The target is a DUF402 domain-containing protein from a Chloroflexota bacterium.

Target sequence: MYPIVRVQKLIPDGSVWQRYRAYRLPDVHGVARVYGPAGTRWWNPLGGWVTRTPGISLFHPGHPFVISCHGPDDDKRFYIDIVRASTVGGDLIEYLDLYLDVMIDSARSVSEKDEQHLHRLDAAEQAFVRRARDDVRARIAARDPLFDPGSEYFALPAEAKLLEAVPD

Starting nanobody (VHH), numbered sequentially along the chain: EVQLVESGGGLVQPGGSLRLSCTTSTSRFSIYTMGWYRQAPGKQRELVASIRSSGKTKYADSMKGRFTISRDNARNTVFLEMNNLTTEDTAVYYCNAESLFEPEPPEEYWGQGTQVTVSS

None of the binders described here has been made or assayed, and all structures and effects on binding are computed.

The first mutant changes Pro105 to Val in the binder's CDR3, and its predicted binding is weaker. Proline rests against the target's Trp49, whereas the valine mutant cannot be placed on the target with confidence. Proline restricts the backbone and may help shape the loop, but no reliable contacts are available to check this. The starting design remains the incumbent.

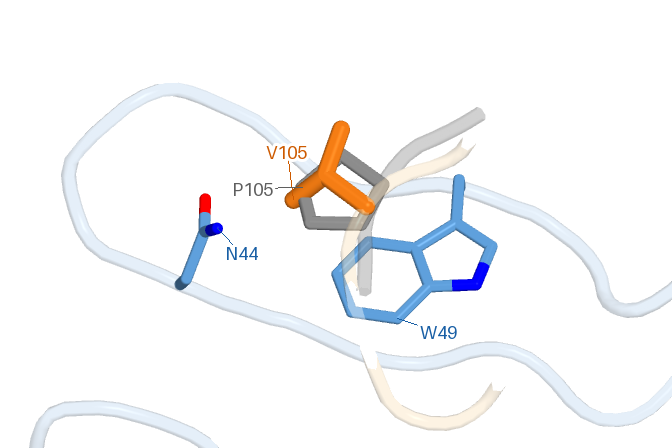
Pro105 to Val beside target Asn44 and Trp49, with the old side chain in gray, the new one in orange and target residues in blue. Throughout, dashed lines are the polar contacts of just the one model drawn; the discussion ignores those that don't recur across predictions.

Changing Arg52 to Thr in CDR2 is expected to hurt. The arginine forms salt bridges with Asp74 and Asp75 in a target loop, which a short, neutral threonine cannot do. That loss may matter in the starting design, although the mutant's placement is too uncertain to establish a cause.

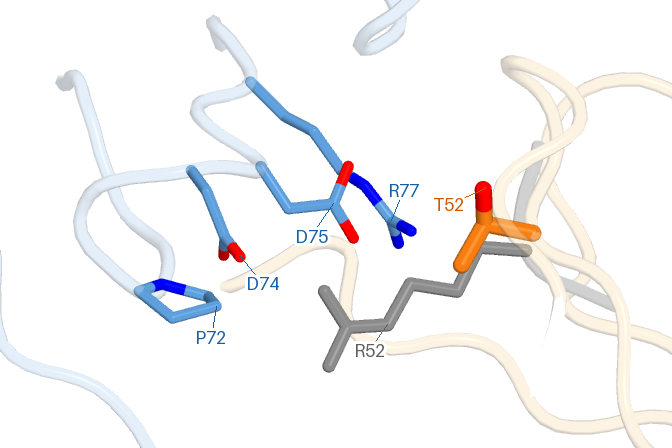
Arg52 to Thr, with target Pro72, Asp74, Asp75 and Arg77.

With Arg28 to Tyr in CDR1, computed binding is about the same. Arginine lies against the target's Lys113, and tyrosine keeps that contact while also reaching the target's Met103. The extra packing brings no evident gain, so the edit is not kept.

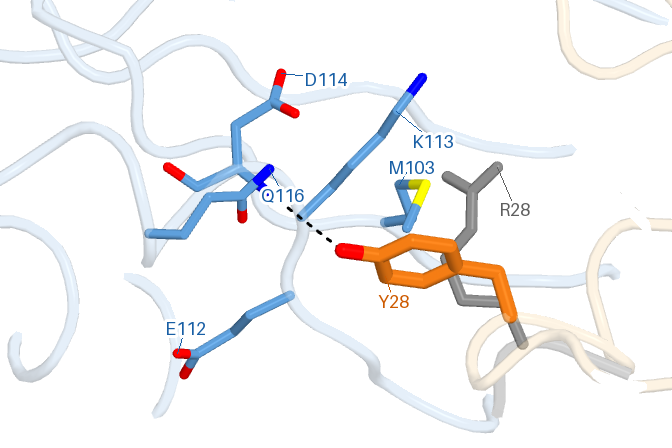
Arg28 to Tyr, with target Met103, Glu112 and Lys113.

The Arg52 to Tyr mutant is predicted to bind worse. Tyrosine is large but lacks the charge that pairs with the target's Asp74 and Asp75. As with threonine, no dependable arrangement of the complex emerges, so bulk does not appear to substitute for arginine in this background.

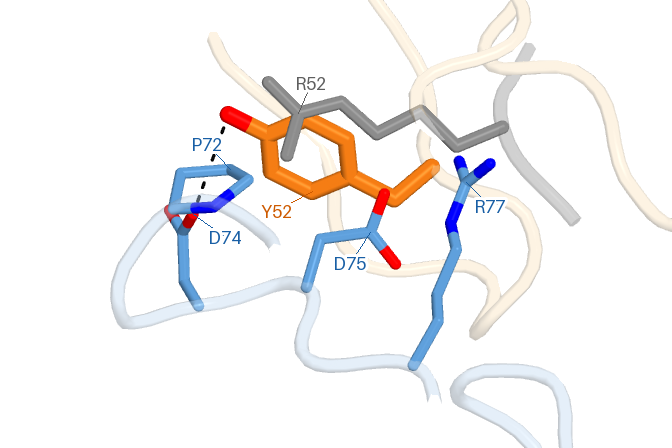
Arg52 to Tyr, with target Pro72, Asp74, Asp75 and Arg77.

Computed binding goes up when CDR3 is edited from Phe101 to Trp. Phenylalanine covers the target's Arg77, Phe78, Tyr79, Met103, Ile104 and Asp105, and tryptophan extends this coverage to His70. The larger ring plausibly fills this stretch of strands more fully. The binder's Glu102 also gains packing on target Thr53, while its Arg52 comes near the similarly charged target Arg77. This mutant becomes the incumbent.

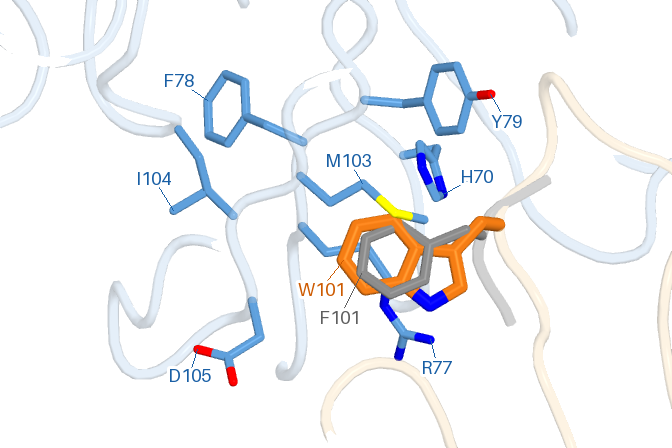
Phe101 to Trp, with target His70, Arg77, Phe78, Tyr79 and Met103.

Ile31 to Trp, in CDR1, is expected to help. Isoleucine contacts only the target's Met103. Tryptophan also lies against Lys113 and hydrogen-bonds to Ser111, so its broad ring and polar NH probably both contribute. The binder's Arg28 gives up its packing on Lys113, and its Arg52 is no longer close to target Arg77. Trp31 is carried forward alongside Trp101.

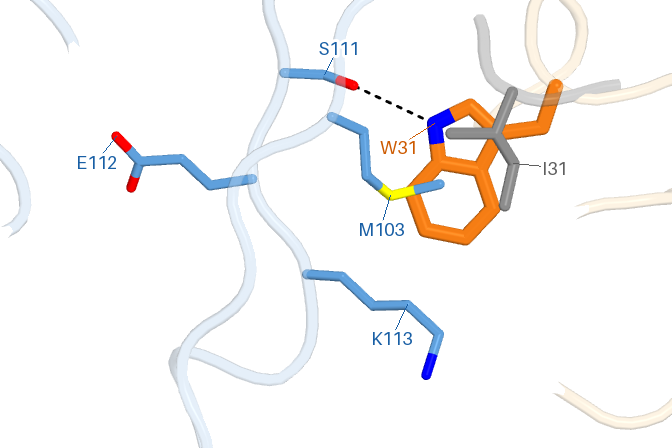
Ile31 to Trp, with target Met103, Ser111, Glu112 and Lys113.

Predicted binding is essentially unchanged by Leu100 to Ile in CDR3. Both isomers pack against the target's Arg52, and moving the side-chain branch seems to matter little to that contact. The incumbent keeps leucine.

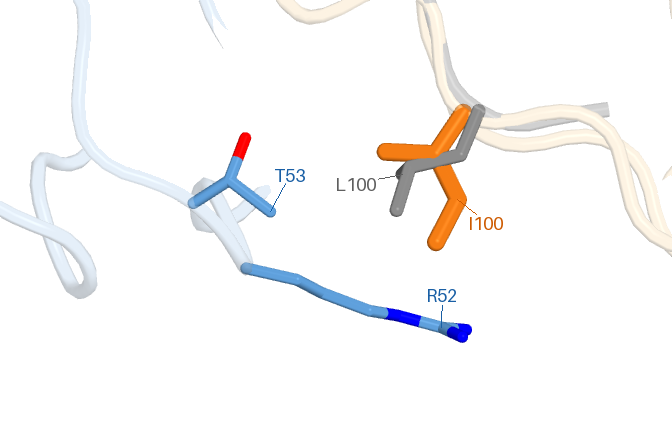
Leu100 to Ile, with target Arg52 and Thr53.

Pro105 to Val, now made in the incumbent carrying both tryptophans, lowers computed binding. Valine still touches the target's Trp49, but the binder's Glu102 loses its backbone hydrogen bond to Trp49 and its packing on Thr53. This suggests that proline supports the conformation of neighboring CDR3 residues.

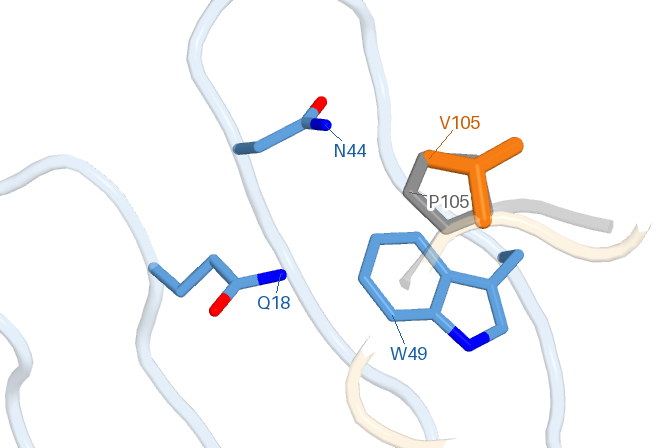
Pro105 to Val, with target Gln18, Asn44 and Trp49.

The smaller replacement Pro105 to Ala is also predicted to bind worse. Contact with the target's Trp49 survives, yet the binder's Glu104 loses its backbone hydrogen bond to that residue, and Glu102 again stops packing on target Thr53. Since a small side chain shares the problem, the missing proline ring is a likelier cause than crowding.

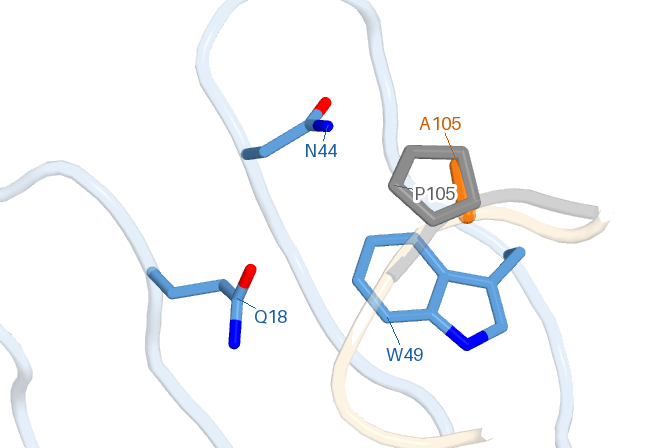
Pro105 to Ala, with target Gln18, Asn44 and Trp49.

For Trp101 to Tyr, predicted binding is weaker. Of the broad target patch beneath the tryptophan, tyrosine retains only Arg77 and Met103, and the binder's Glu102 loses its packing on Thr53. Like phenylalanine, tyrosine has a smaller ring than tryptophan, which suggests that this site rewards aromatic area.

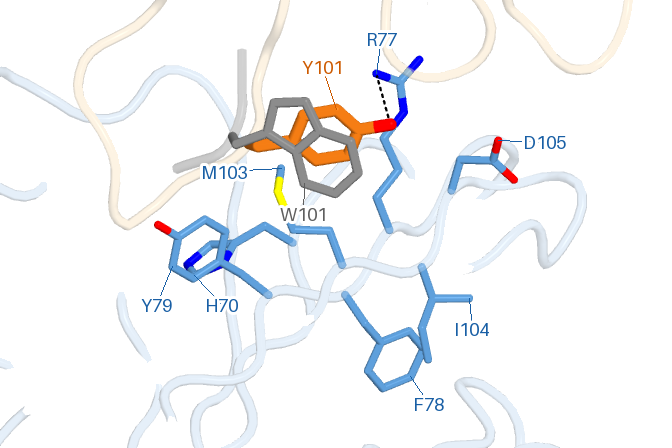
Trp101 to Tyr, with target His70, Arg77, Phe78, Tyr79 and Met103.

Repeating Arg52 to Thr in the present incumbent leaves computed binding roughly level. The salt bridges to the target's Asp74 and Asp75 disappear, and threonine only grazes Asp75 and Arg77. The contacts do not explain this tolerance, though the added tryptophans may have made the complex less reliant on the charge pairing. Arginine stays.

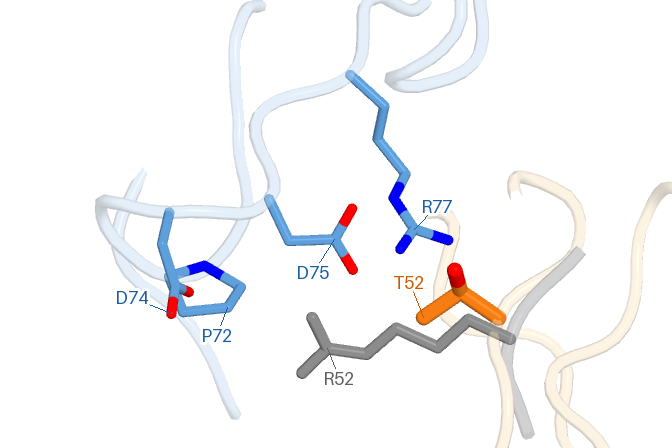
Arg52 to Thr, with target Pro72, Asp74, Asp75 and Arg77.

Computed binding goes down with Pro105 to Met. Methionine maintains contact with the target's Trp49, and the binder's Pro103 newly touches Ser68. However, binder Trp101 leaves target His70, and Glu102 loses both its backbone bond to Trp49 and its packing on Thr53. Small, branched and long replacements all appear to disturb a loop shape that proline supports.

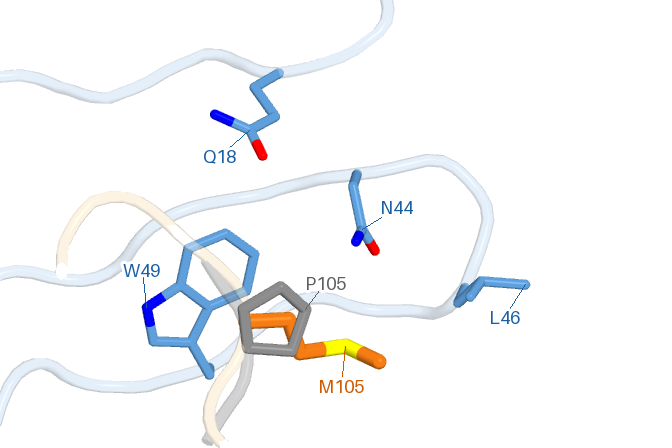
Pro105 to Met, with target Gln18, Asn44, Leu46 and Trp49.

Arg28 to Glu is expected to make little difference. In the incumbent, arginine only brushes the target's Glu112 and Lys113, and glutamate finds no persistent partner. Tolerance of both an aromatic ring and a charge reversal points to a peripheral position. The edit is dropped.

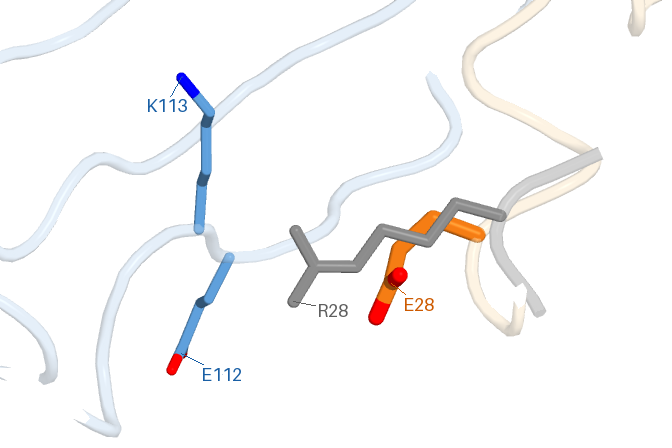
Arg28 to Glu, with target Glu112 and Lys113.

The CDR3 mutant Pro103 to Glu is predicted to bind better. Glutamate preserves the backbone hydrogen bond to target Gln18 and the packing on Trp42 and Tyr79. It also reaches Ser68 and His70 and hydrogen-bonds to the histidine, a polar interaction that proline's side chain cannot offer and a likely source of the gain.

Elsewhere, the binder's Arg52 loses its salt bridge to Asp74, touches Pro72 and approaches the positive Arg77, while binder Ser54 bonds to Asp75. Binder Trp101 leaves His70, and Leu100 stops packing on the target's Arg52. The mutant takes over as the incumbent.

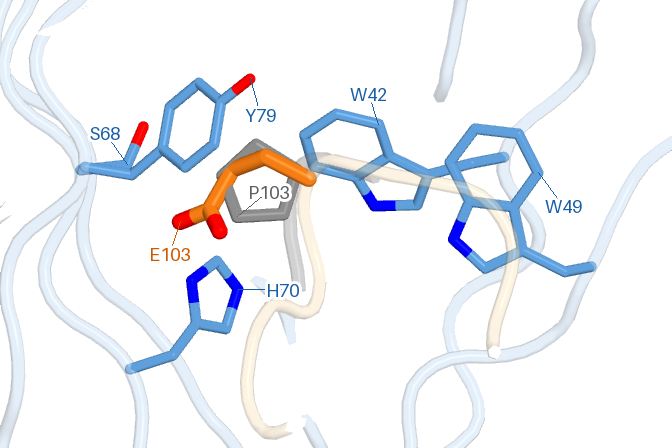
Pro103 to Glu, with target Trp42, Trp49, Ser68, His70 and Tyr79.

Editing Glu102 to Phe in CDR3 is expected to hurt. Glutamate forms salt bridges with the target's Arg52 and Arg77, and hydrogen bonds with the backbone of Arg52 and Thr53 and with the Thr53 side chain. Phenylalanine gives these up for wider packing that takes in target Tyr20, Gly36, Trp42 and Gly55, and its backbone bonds to Trp42 instead of Trp49. Nearby contacts also shift, including loss of binder Ser99's backbone bond to target Arg52. The added nonpolar contact apparently cannot replace the polar network, and Glu102 is retained.

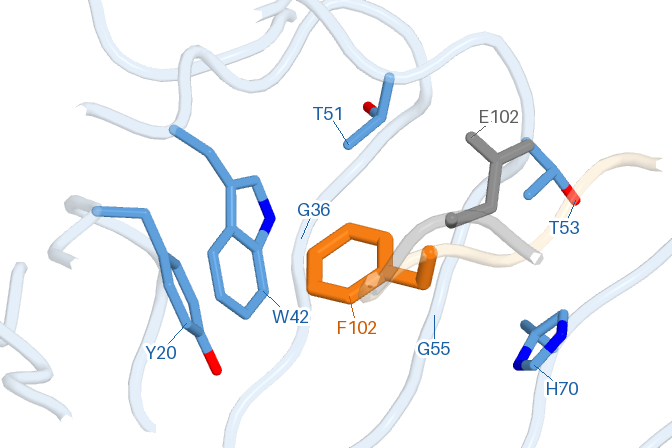
Glu102 to Phe, with target Tyr20, Trp42, Thr51, Thr53 and His70.

When Leu100 to Ile is made in the incumbent with Glu103, predicted binding is stronger. Leucine now packs on the target's Arg77 and bonds to it through the backbone, and isoleucine does the same, so the local contacts do not account for the gain. The effect may be indirect: the binder's Arg52 regains its salt bridge to Asp74 and is no longer near Arg77, although Ser54 loses its bond to Asp75. The edit is kept, and its earlier neutrality suggests that its value depends on the surrounding loop.

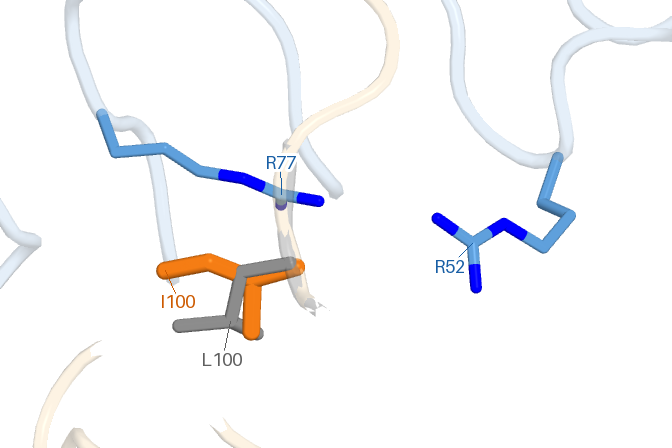
Leu100 to Ile, with target Arg52 and Arg77.

The best design overall combines Ile31 to Trp, Leu100 to Ile, Phe101 to Trp and Pro103 to Glu. It is predicted to bind far better than the starting nanobody, and its interface is modelled with confidence.

Final sequence: EVQLVESGGGLVQPGGSLRLSCTTSTSRFSWYTMGWYRQAPGKQRELVASIRSSGKTKYADSMKGRFTISRDNARNTVFLEMNNLTTEDTAVYYCNAESIWEEEPPEEYWGQGTQVTVSS

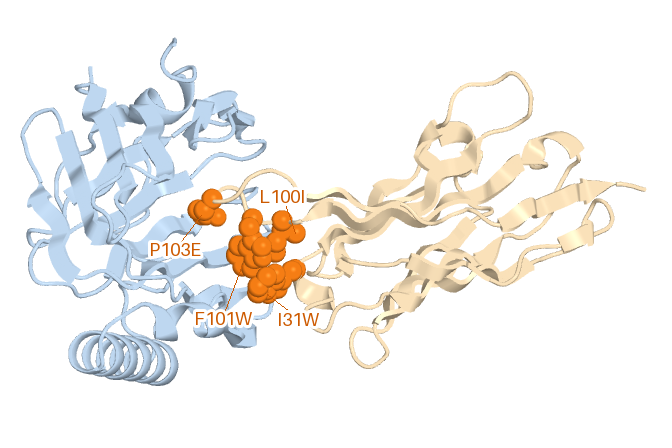
The whole final complex, with the target in pale blue, the binder in pale orange and side chains that differ from the start as orange spheres.

Against this target, the predictions favor an interface carried by CDR3 and supported by CDR1. They prefer tryptophan at binder position 101, over the target's Arg77, Tyr79 and Met103, and at position 31, beside Met103, Ser111 and Lys113. Glutamate suits position 102, facing the target's Arg52 and Thr53, and position 103, where it bonds to His70. With Glu103 present, isoleucine is favored over leucine at 100, and proline is preferred at 105 against target Trp49. Binder Glu98 and Glu104 pair with target Arg52 and Lys113, respectively, and Pro106 also rests on Trp49, though none of these binder positions is varied.

In CDR2, arginine at 52 is the safer choice opposite the target's Asp74 and Asp75, even though threonine is tolerated once both tryptophans are present. Position 28 appears permissive. The predictions argue against replacing Pro105, using a smaller aromatic ring at 101, or trading the charge and hydrogen bonds of Glu102 for hydrophobic bulk.